The target is a GAF domain-containing protein from a Flavobacteriales bacterium: MNLASPPLRDLAERLLAEERAPGEGASDPPVARVCGKLGALLSKLAGAAGYRSLLSRALALAQVEAPALKTLHVLPDGKLIGFYEATEGTHKEEFARSEVALVAQLLGLLNTFIGEPLTLQLVKEAWPEIVLDPSSDSPKT

The starting binder is an antibody Fv: VH: EVQLVESGGGLVKPGGSLRLSCAASGYTFIKHIMHWVRQAPGKGLEWIGYILTGSGITHYNEKFKTRFTISVDKAKNSAYLQMNSLRAEDTAVYYCTRESDKGNGLDYWGQGTLVTVSS VL: DIQMTQSPSSLSASVGDRVTITCRASEDILKQLAWYQQKPGKVPKLLIYDASKLQTGVPSRFSGTGSGTDYTLTISSLQPEDVATYFCQQSFMDPWTFGQGTKLEIK

In silico complex, binder last:
């Protein structure tokens, strides 16, 4: 099953871009920060075990198309590990596409389990400046 | 040729300690997660834990977490299992095995090293 | 923890028989399942990964199928060298867990 629709990939890219330039020397890749922020909020709603289960499913779905993610594991507390190993053997652009795949699958699973309105509310809470509908009309379109 | 060679097993008294080694060759060591698995005589396979060979991050089966420690030496392409407070039920063949980079599974196994815990 | 239950615990079959071994997970593992063969006195050998993909060098008479919680290893035509214990193992969620094993004998 692939839940990473083109609109969800577009949103994933924008969330990753929000985390890409937090400052030089940041050790975690953007995908770890995106998942961490969503996880903190979702854990309040569904508990840490609920988030862990969703993240594990998202990772399994993303690994189908993104072999670079194969070294990633989800720990019992919901933390992703294995990024050092994933980045050492992977070209930068391929890893960036892999990050998009993972975030898009997680957003798709969230839409399935809690519905799109609540999913977008969590995204807006985590990234208050994000434009959730970049194609939304100006008032006359 | 991928090879994994365990060593360091032997006879130890209850309460004792042993350090097992796993020497890897024939592949890029840091690209594959290393696992430890054991098998008591006549019994099935029991997962102990793994180590991310590049970063050194570990994860353990809760059963072993307080007594067993996994580590790596990247310069020697080697992983280790430090076992403390050994009990008779820890008697087993101990394997190191690497995680596949192609899919889910442990694709190469060492020959195993026997640990016997007996008075 | 995800529990893996194999069935049967042992079986005997004749050369040429079709053999099936089943493995049930306590929850959906999204096909993150491997099968291993351990011949007497030997180390485990990976046969099948991702529920259905054949590891390099494994004879084509071995196949895997399944989804969700229910998985099957099939040997289409049993050979004498297939005498072994077979283990399933899930890698969907830590800790990784093995089934108890299925001992296969030739009659």
């Amino acid at each position: 099953m692939n839940l990473a629709s083109p609109p969800l990939r577009d949103l994933a890219e924008r969330l990753l871009a929000e985390e890409r330039a937090p400052g030089e020397g940041a050790s975690d890749p953007p995908v770890a920060r995106v998942c961490g922020k969503l996880g903190a909020l979702l854990s309040k709603l569904a508990g840490a075990a609920g988030y862990r289960s969703l993240l594990s499913r998202a990772l399994a779905l993303a690994q189908v198309e993104a072999p670079a993610l194969k070294t990633l594991h989800v720990l019992p507390d919901g933390k992703l590990i294995g990024f050092y190993e994933a980045t050492e053997g992977t070209h930068k652009e391929e890893f960036a596409r892999s990050e998009v795949a993972l975030v898009a699958q997680l957003l798709g699973l969230l839409n399935t389990f809690i519905g799109e309105p609540l999913t977008l509310q969590l995204v807006k809470e985590a990234w208050p400046e994000i434009v959730l509908d970049p194609s939304s009309d100006s008032p006359k379109t | 040729e991928v090879q994994l060679v365990e060593s360091g097993g032997g006879l130890v008294k209850p309460g004792g300690s042993l350090r097992l080694s796993c020497a890897a060759s024939g592949y890029t060591f840091i690209k594959h997660i290393m696992h430890w698995v054991r098998q008591a005589p006549g019994k099935g396979l029991e997962w102990i834990g793994y180590i991310l060979t590049g970063s050194g991050i570990t994860h353990y089966n809760e059963k072993f977490k307080t007594r067993f420690t996994i580590s790596v030496d990247k310069a020697k392409n080697s992983a280790y299992l430090q076992m403390n407070s050994l009990r008779a039920e820890d008697t087993a063949v101990y394997y190191c095995t690497r995680e596949s980079d192609k899919g889910n599974g442990l694709d190469y196994w060492g020959q195993g090293t026997l640990v016997t815990v007996s008075s | 923890d995800i529990q893996m239950t194999q069935s049967p615990s042992s079986l005997s079959a004749s050369v040429g028989d079709r053999v099936t071994i089943t493995c049930r997970a306590s929850e959906d593992i999204l096909k993150q399942l491997a099968w291993y063969q351990q011949k007497p006195g030997k180390v485990p050998k990976l046969l099948i990964y991702d529920a259905s993909k054949l590891q390099t060098g494994v004879p084509s008479r071995f196949s895997g199928t399944g989804s969700g919680t229910d998985y099957t290893l099939t040997i289409s035509s049993l050979q004498p060298e297939d005498v072994a214990t077979y283990f399933c193992q899930q890698s969907f969620m830590d800790p990784w867990t093995f089934g108890q094993g299925t001992k296969l004998e030739i009659k």

The site spans a helical face from Arg52 to Gln63, a stretch from Lys70 to Pro76 with His73 on a strand, and a patch from Ile81 to Glu88. Binder residues are marked VH or VL and numbered sequentially along each chain; unmarked residues are the target's. All structures and changes in binding are predictions, not measurements. Each design is made from the template, the best design so far.

## Design 1

Q: VL Gln32 grazes Ala60, and VL Trp96 rests against His73. Do leucine in place of VL Gln32 and phenylalanine in place of VL Trp96 give the target a stronger partner?

A: No, a much weaker one is predicted. No reliable pose emerges. The smaller ring may support His73 poorly, but either substitution could be responsible.

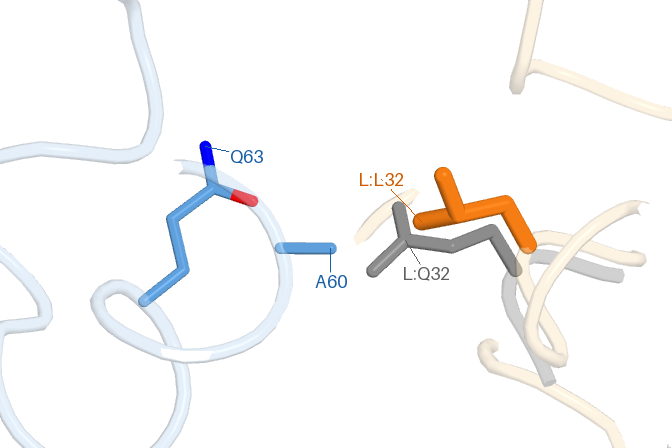
Leucine in place of VL Gln32, overlaid on the template pose near Ala60 and Gln63, with the old side chain gray, the new orange and target residues blue. These views use one predicted model apiece and draw its polar contacts as dashes; some don't hold up in repeat predictions, and the text doesn't count them.

## Design 2

Q: VH Lys31 only brushes Thr71. Suppose glutamine takes its place: what happens to binding?

A: It probably weakens sharply. The binder finds no clear position, which so slight a contact does not explain.

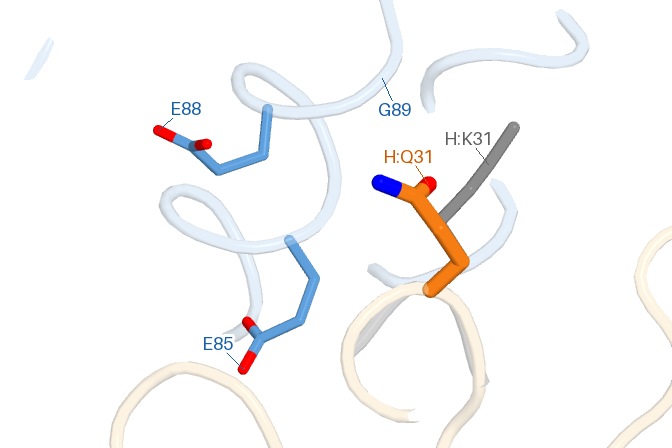
Glutamine in place of VH Lys31, overlaid on the template pose near Glu85, Glu88 and Gly89.

## Design 3

Q: VH Glu99 forms a salt bridge with Lys70 and a hydrogen bond to His73. Would glycine in its place strengthen the grip?

A: No, the predicted grip is far weaker. Glycine can make neither side-chain interaction, which likely explains why no definite pose remains.

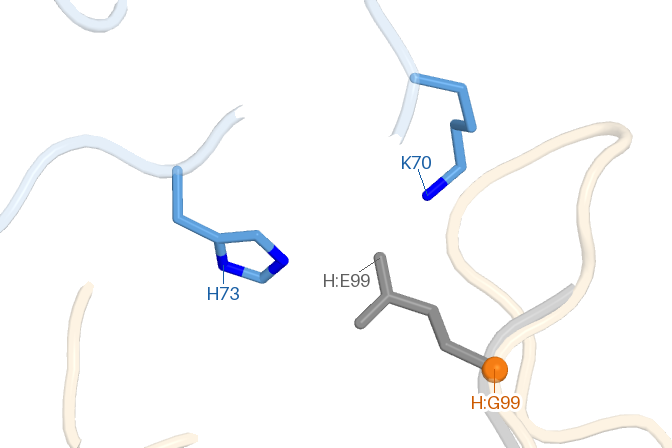
Glycine in place of VH Glu99, overlaid on the template pose near Lys70 and His73.

## Design 4

Q: VH Ile33 lies against Thr71 and His73, while VH Ser100 skims Lys70. How do phenylalanine in place of VH Ile33 and threonine in place of VH Ser100 affect affinity?

A: Predicted affinity falls steeply. The pose is unresolved; added bulk at either position may crowd the interface.

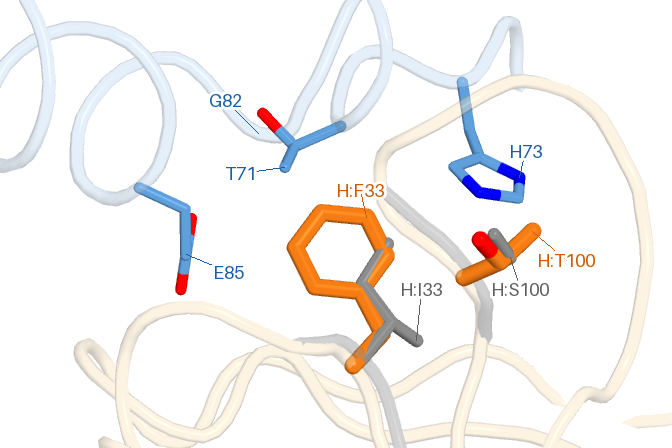
Phenylalanine in place of VH Ile33 and threonine in place of VH Ser100, overlaid on the template pose near Thr71, His73 and Glu85.

## Design 5

Q: VH Ser55 touches Tyr84 and hydrogen-bonds to Glu85 through both backbone and side chain. Is methionine in its place better, worse or a tie?

A: Far worse, by prediction. No convincing complex forms, perhaps because methionine lacks the hydroxyl and needs more room.

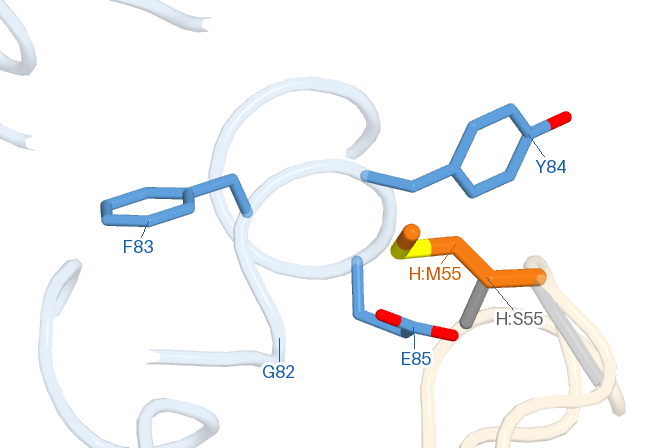
Methionine in place of VH Ser55, overlaid on the template pose near Tyr84 and Glu85.

## Design 6

Q: VL Leu30 leans on Arg57, and VL Asp94 hydrogen-bonds to His73 and, through its backbone, Arg52. Does tyrosine in place of each make a stronger partner?

A: No, a far weaker one is expected. The binder's placement becomes uncertain, and either large ring may be hard to accommodate.

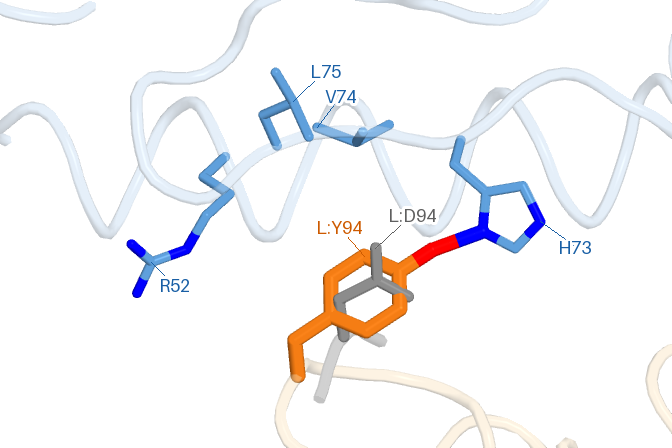
Tyrosine in place of VL Asp94, near Arg52, His73 and Leu75.

## Design 7

Q: VH Tyr50 sits against His73 and hydrogen-bonds to it. Suppose leucine takes its place: what happens to binding?

A: It likely improves, and this design becomes the template. VH Leu50 still meets His73, without the hydrogen bond, and VL Leu30 gains contact with Ala60. A smaller nonpolar side chain may let the surfaces settle together better.

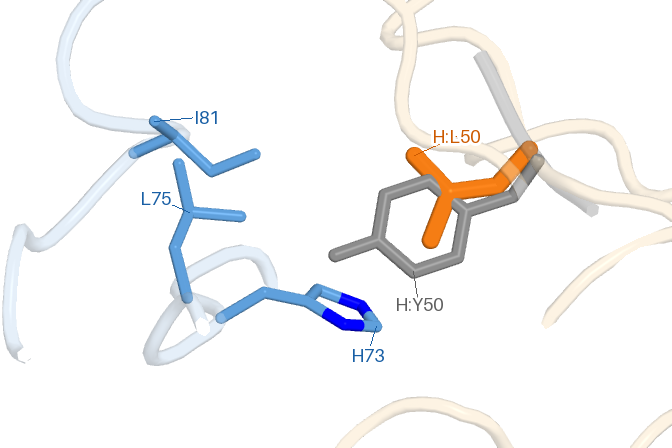
Leucine in place of VH Tyr50, near His73, Leu75 and Ile81.

## Design 8

Q: VH Leu52 covers Ile81, Gly82 and Glu85, while VL Asp94 bonds to Arg52 and His73. Would isoleucine in place of VH Leu52 and serine in place of VL Asp94 strengthen the grip?

A: No, the modelled grip weakens greatly. There is no dependable pose. Isoleucine's branching may fit badly, or serine may fall short of His73.

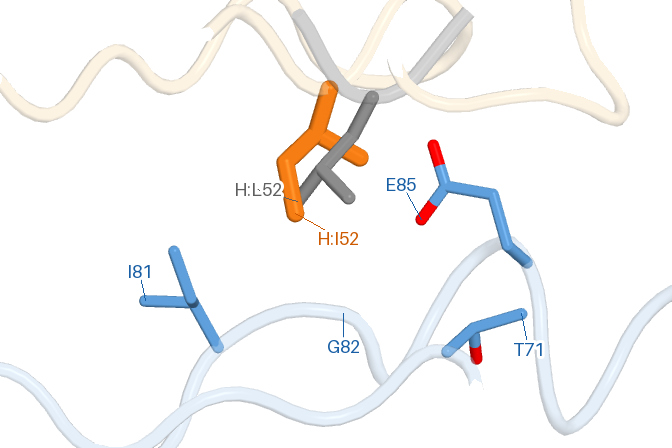
Isoleucine in place of VH Leu52, near Ile81, Gly82 and Glu85.

## Design 9

Q: The backbone of VH Gly54 bonds to Glu85, and VL Phe92 lies across Ser56, Arg57 and Ala60. How do lysine in place of VH Gly54 and tyrosine in place of VL Phe92 affect affinity?

A: Predicted affinity increases, and both enter the template. VH Lys54 rests on Tyr84, while VL Tyr92 keeps the ring contacts and adds a hydrogen bond to the Arg57 backbone. Glu85 loses its bonds to VH positions 54 and 55 and touches VH Ile33 instead of VH Leu52. Lys70 gains a salt bridge with VL Asp50, though it also nears the like-charged VL Lys53. Either substitution could drive the gain.

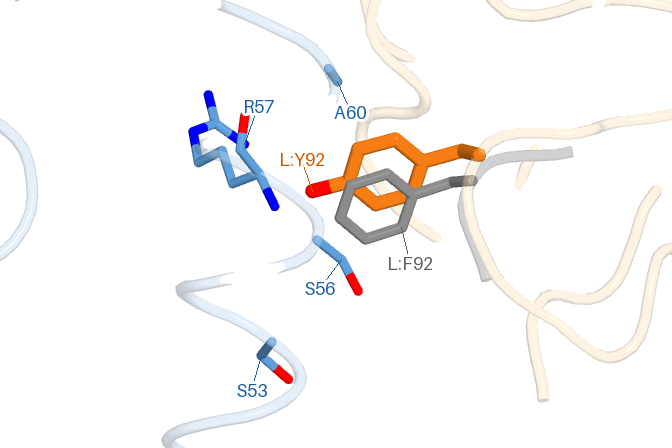
Tyrosine in place of VL Phe92, near Ser56, Arg57 and Ala60.

## Design 10

Q: VH Leu50 and VH Glu99 contact His73, and VL Tyr92 bonds to Arg57. Is a design with tyrosine in place of VH Leu50, glutamine in place of VH Glu99 and phenylalanine in place of VL Tyr92 better, worse or a tie?

A: Much worse, as computed. No settled pose appears, possibly because the surroundings of His73 are disturbed.

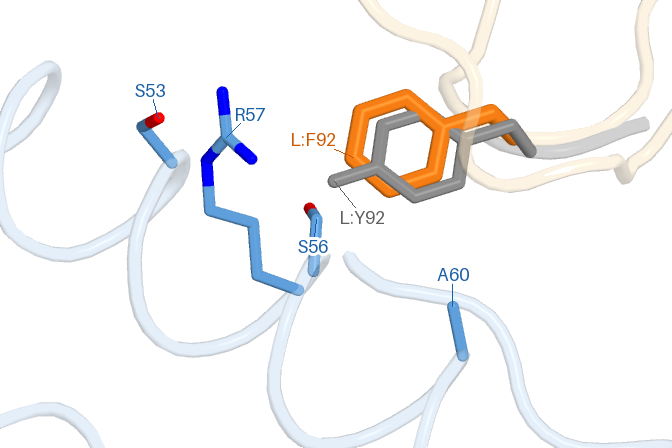
Phenylalanine in place of VL Tyr92, near Ser56, Arg57 and Ala60.

## Design 11

Q: VH Ile33 touches Glu85, VH Lys54 touches Tyr84, and VL Tyr92 bonds to Arg57. Does phenylalanine in place of both VH Ile33 and VL Tyr92, with glycine in place of VH Lys54, make a stronger partner?

A: No, a much weaker one is predicted. VH Phe33 reaches Thr71, His73 and Glu85, but the binder shifts. VH Gly54 hardly meets Tyr84, and the bonds from VL position 92 to Arg57 and VL Gln32 to Gln63 disappear. The bulk of VH Phe33 is a suspect, as in design 4, though neither design isolates it.

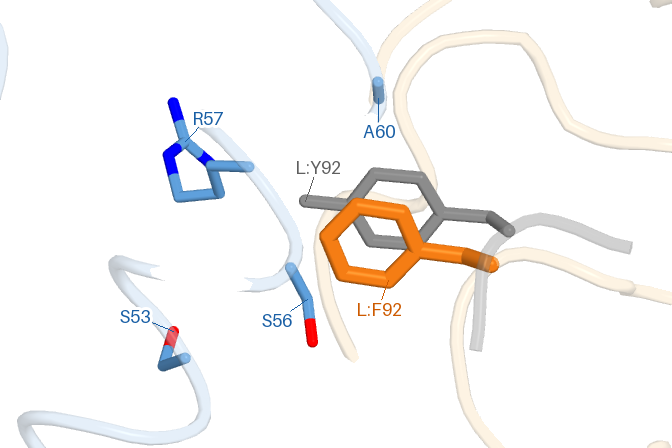
Phenylalanine in place of VL Tyr92, beside Ser53, Ser56, Arg57 and Ala60.

## Design 12

Q: VL Pro95 has no lasting contact with the target. Suppose tryptophan takes its place: what happens to binding?

A: It probably weakens severely. No clear binding mode survives. Proline may shape the loop that presents VL Asp94 and VL Trp96 to His73.

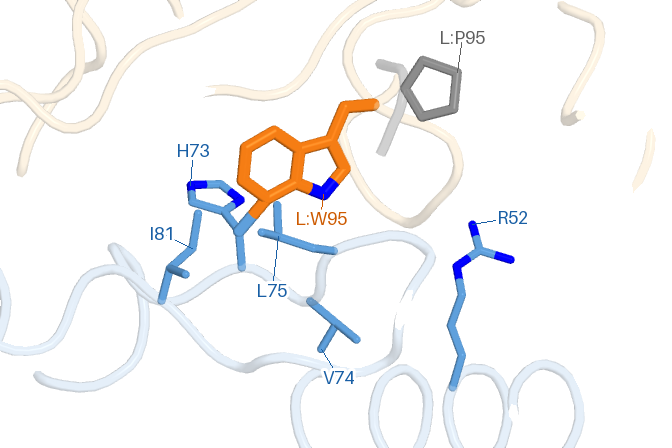
Tryptophan in place of VL Pro95, near Arg52, His73 and Leu75.

## Design 13

Q: VH Leu50 presses on His73, and VH Glu99 hydrogen-bonds to it. Would tyrosine in place of VH Leu50 and glutamine in place of VH Glu99 strengthen the grip?

A: No, the expected grip is far weaker. The pose is again undefined, so this pair does harm even without the VL substitution of design 10, perhaps through added bulk, lost charge or both.

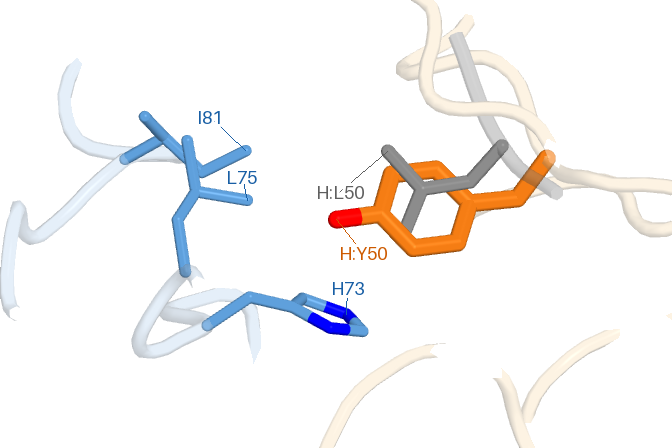
Tyrosine in place of VH Leu50, near His73, Leu75 and Ile81.

## Design 14

Q: VH Glu99 bonds to His73, VL Tyr92 bonds to Arg57, and VL Met93 touches Arg52. How do glutamine, phenylalanine and leucine in their respective places affect affinity?

A: Computed affinity drops greatly. VH Gln99 bonds to His73 and the Lys70 backbone, but VL Phe92 lacks the Arg57 bond, VL Leu93 only grazes Arg52 and Ser56, and VL Gln32 loses its bond to Gln63. Lost charge or looser packing may outweigh the new bond.

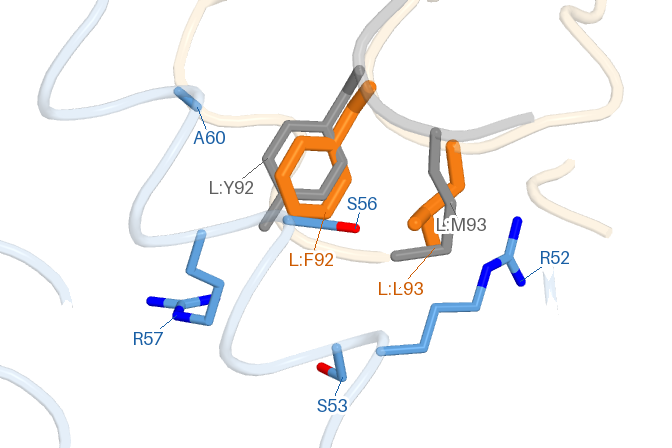
Phenylalanine in place of VL Tyr92 and leucine in place of VL Met93, near Arg52, Ser56 and Arg57.

## Design 15

Q: VH Asp101 and VH Asn104 make no consistent target contact, while VL Tyr92 bonds to Arg57. Is a design with proline, arginine and phenylalanine in their respective places better, worse or a tie?

A: Better, by prediction, and all three enter the template. VH Arg104 lies along Lys70 and hydrogen-bonds to the backbones of Lys70 and Leu72. VH Pro101 stays off the target, VL Phe92 keeps its packing without the Arg57 bond, and VL Asp94 no longer packs against His73. Arginine's reach plausibly helps, and proline may stiffen the loop, but their effects cannot be separated.

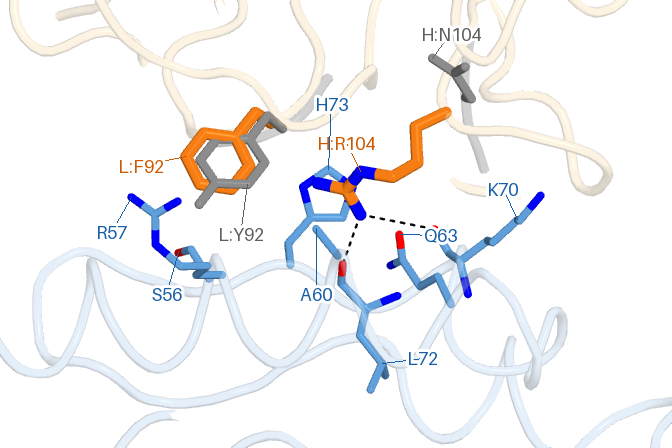
Phenylalanine in place of VL Tyr92 and arginine in place of VH Asn104, with Arg57, Ala60, Lys70 and Leu72.

## Design 16

Q: VL Met93 rests against Arg52. Does isoleucine in its place make a stronger partner?

A: No, a roughly equivalent one is predicted, so the template stays. VL Ile93 keeps the Arg52 contact and adds Ser56, apparently to little benefit.

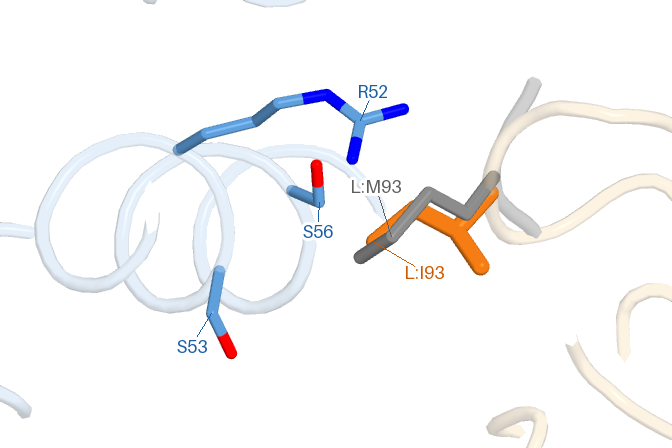
Isoleucine in place of VL Met93, near Arg52, Ser53 and Ser56.

## What the predictions favor

Design 15 is the best overall, with predicted binding far better than at the start. It carries VH Leu50, VH Lys54, VH Pro101 and VH Arg104, with VL back at its original sequence: VH: EVQLVESGGGLVKPGGSLRLSCAASGYTFIKHIMHWVRQAPGKGLEWIGLILTKSGITHYNEKFKTRFTISVDKAKNSAYLQMNSLRAEDTAVYYCTRESPKGRGLDYWGQGTLVTVSS VL: DIQMTQSPSSLSASVGDRVTITCRASEDILKQLAWYQQKPGKVPKLLIYDASKLQTGVPSRFSGTGSGTDYTLTISSLQPEDVATYFCQQSFMDPWTFGQGTKLEIK

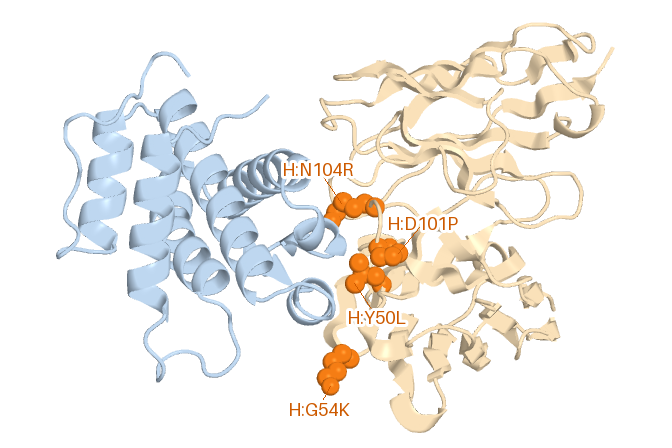
The final complex, with the target pale blue, the binder pale orange and side chains that differ from the start as orange spheres.

The predictions favor surrounding His73 with acidic hydrogen-bond partners, VH Glu99 and VL Asp94, and nonpolar packing from VL Trp96 and VH Leu50, where leucine beats tyrosine. Near Lys70, the best design offers a long backbone-binding donor, VH Arg104, and a countercharge, VL Asp50.

The helical face takes an aromatic ring at VL position 92, an acid at VL Asp28 for Arg57, leucine at VL position 30, a polar VL Gln32 for Gln63, and methionine or isoleucine at VL position 93. Across the site, aliphatic VH Leu52 and VH Ile57 cover Ile81, VH His59 meets Leu75 and Pro76, and the long VH Lys54 lies on Tyr84.

Single substitutions argue against glutamine in place of VH Lys31, methionine in place of VH Ser55, glycine in place of VH Glu99 and tryptophan in place of VL Pro95. Less certainly, since they come only in combinations, the predictions also disfavor neutralizing VH Glu99 with glutamine and putting large rings in place of VH Ile33, VL Leu30 or VL Asp94.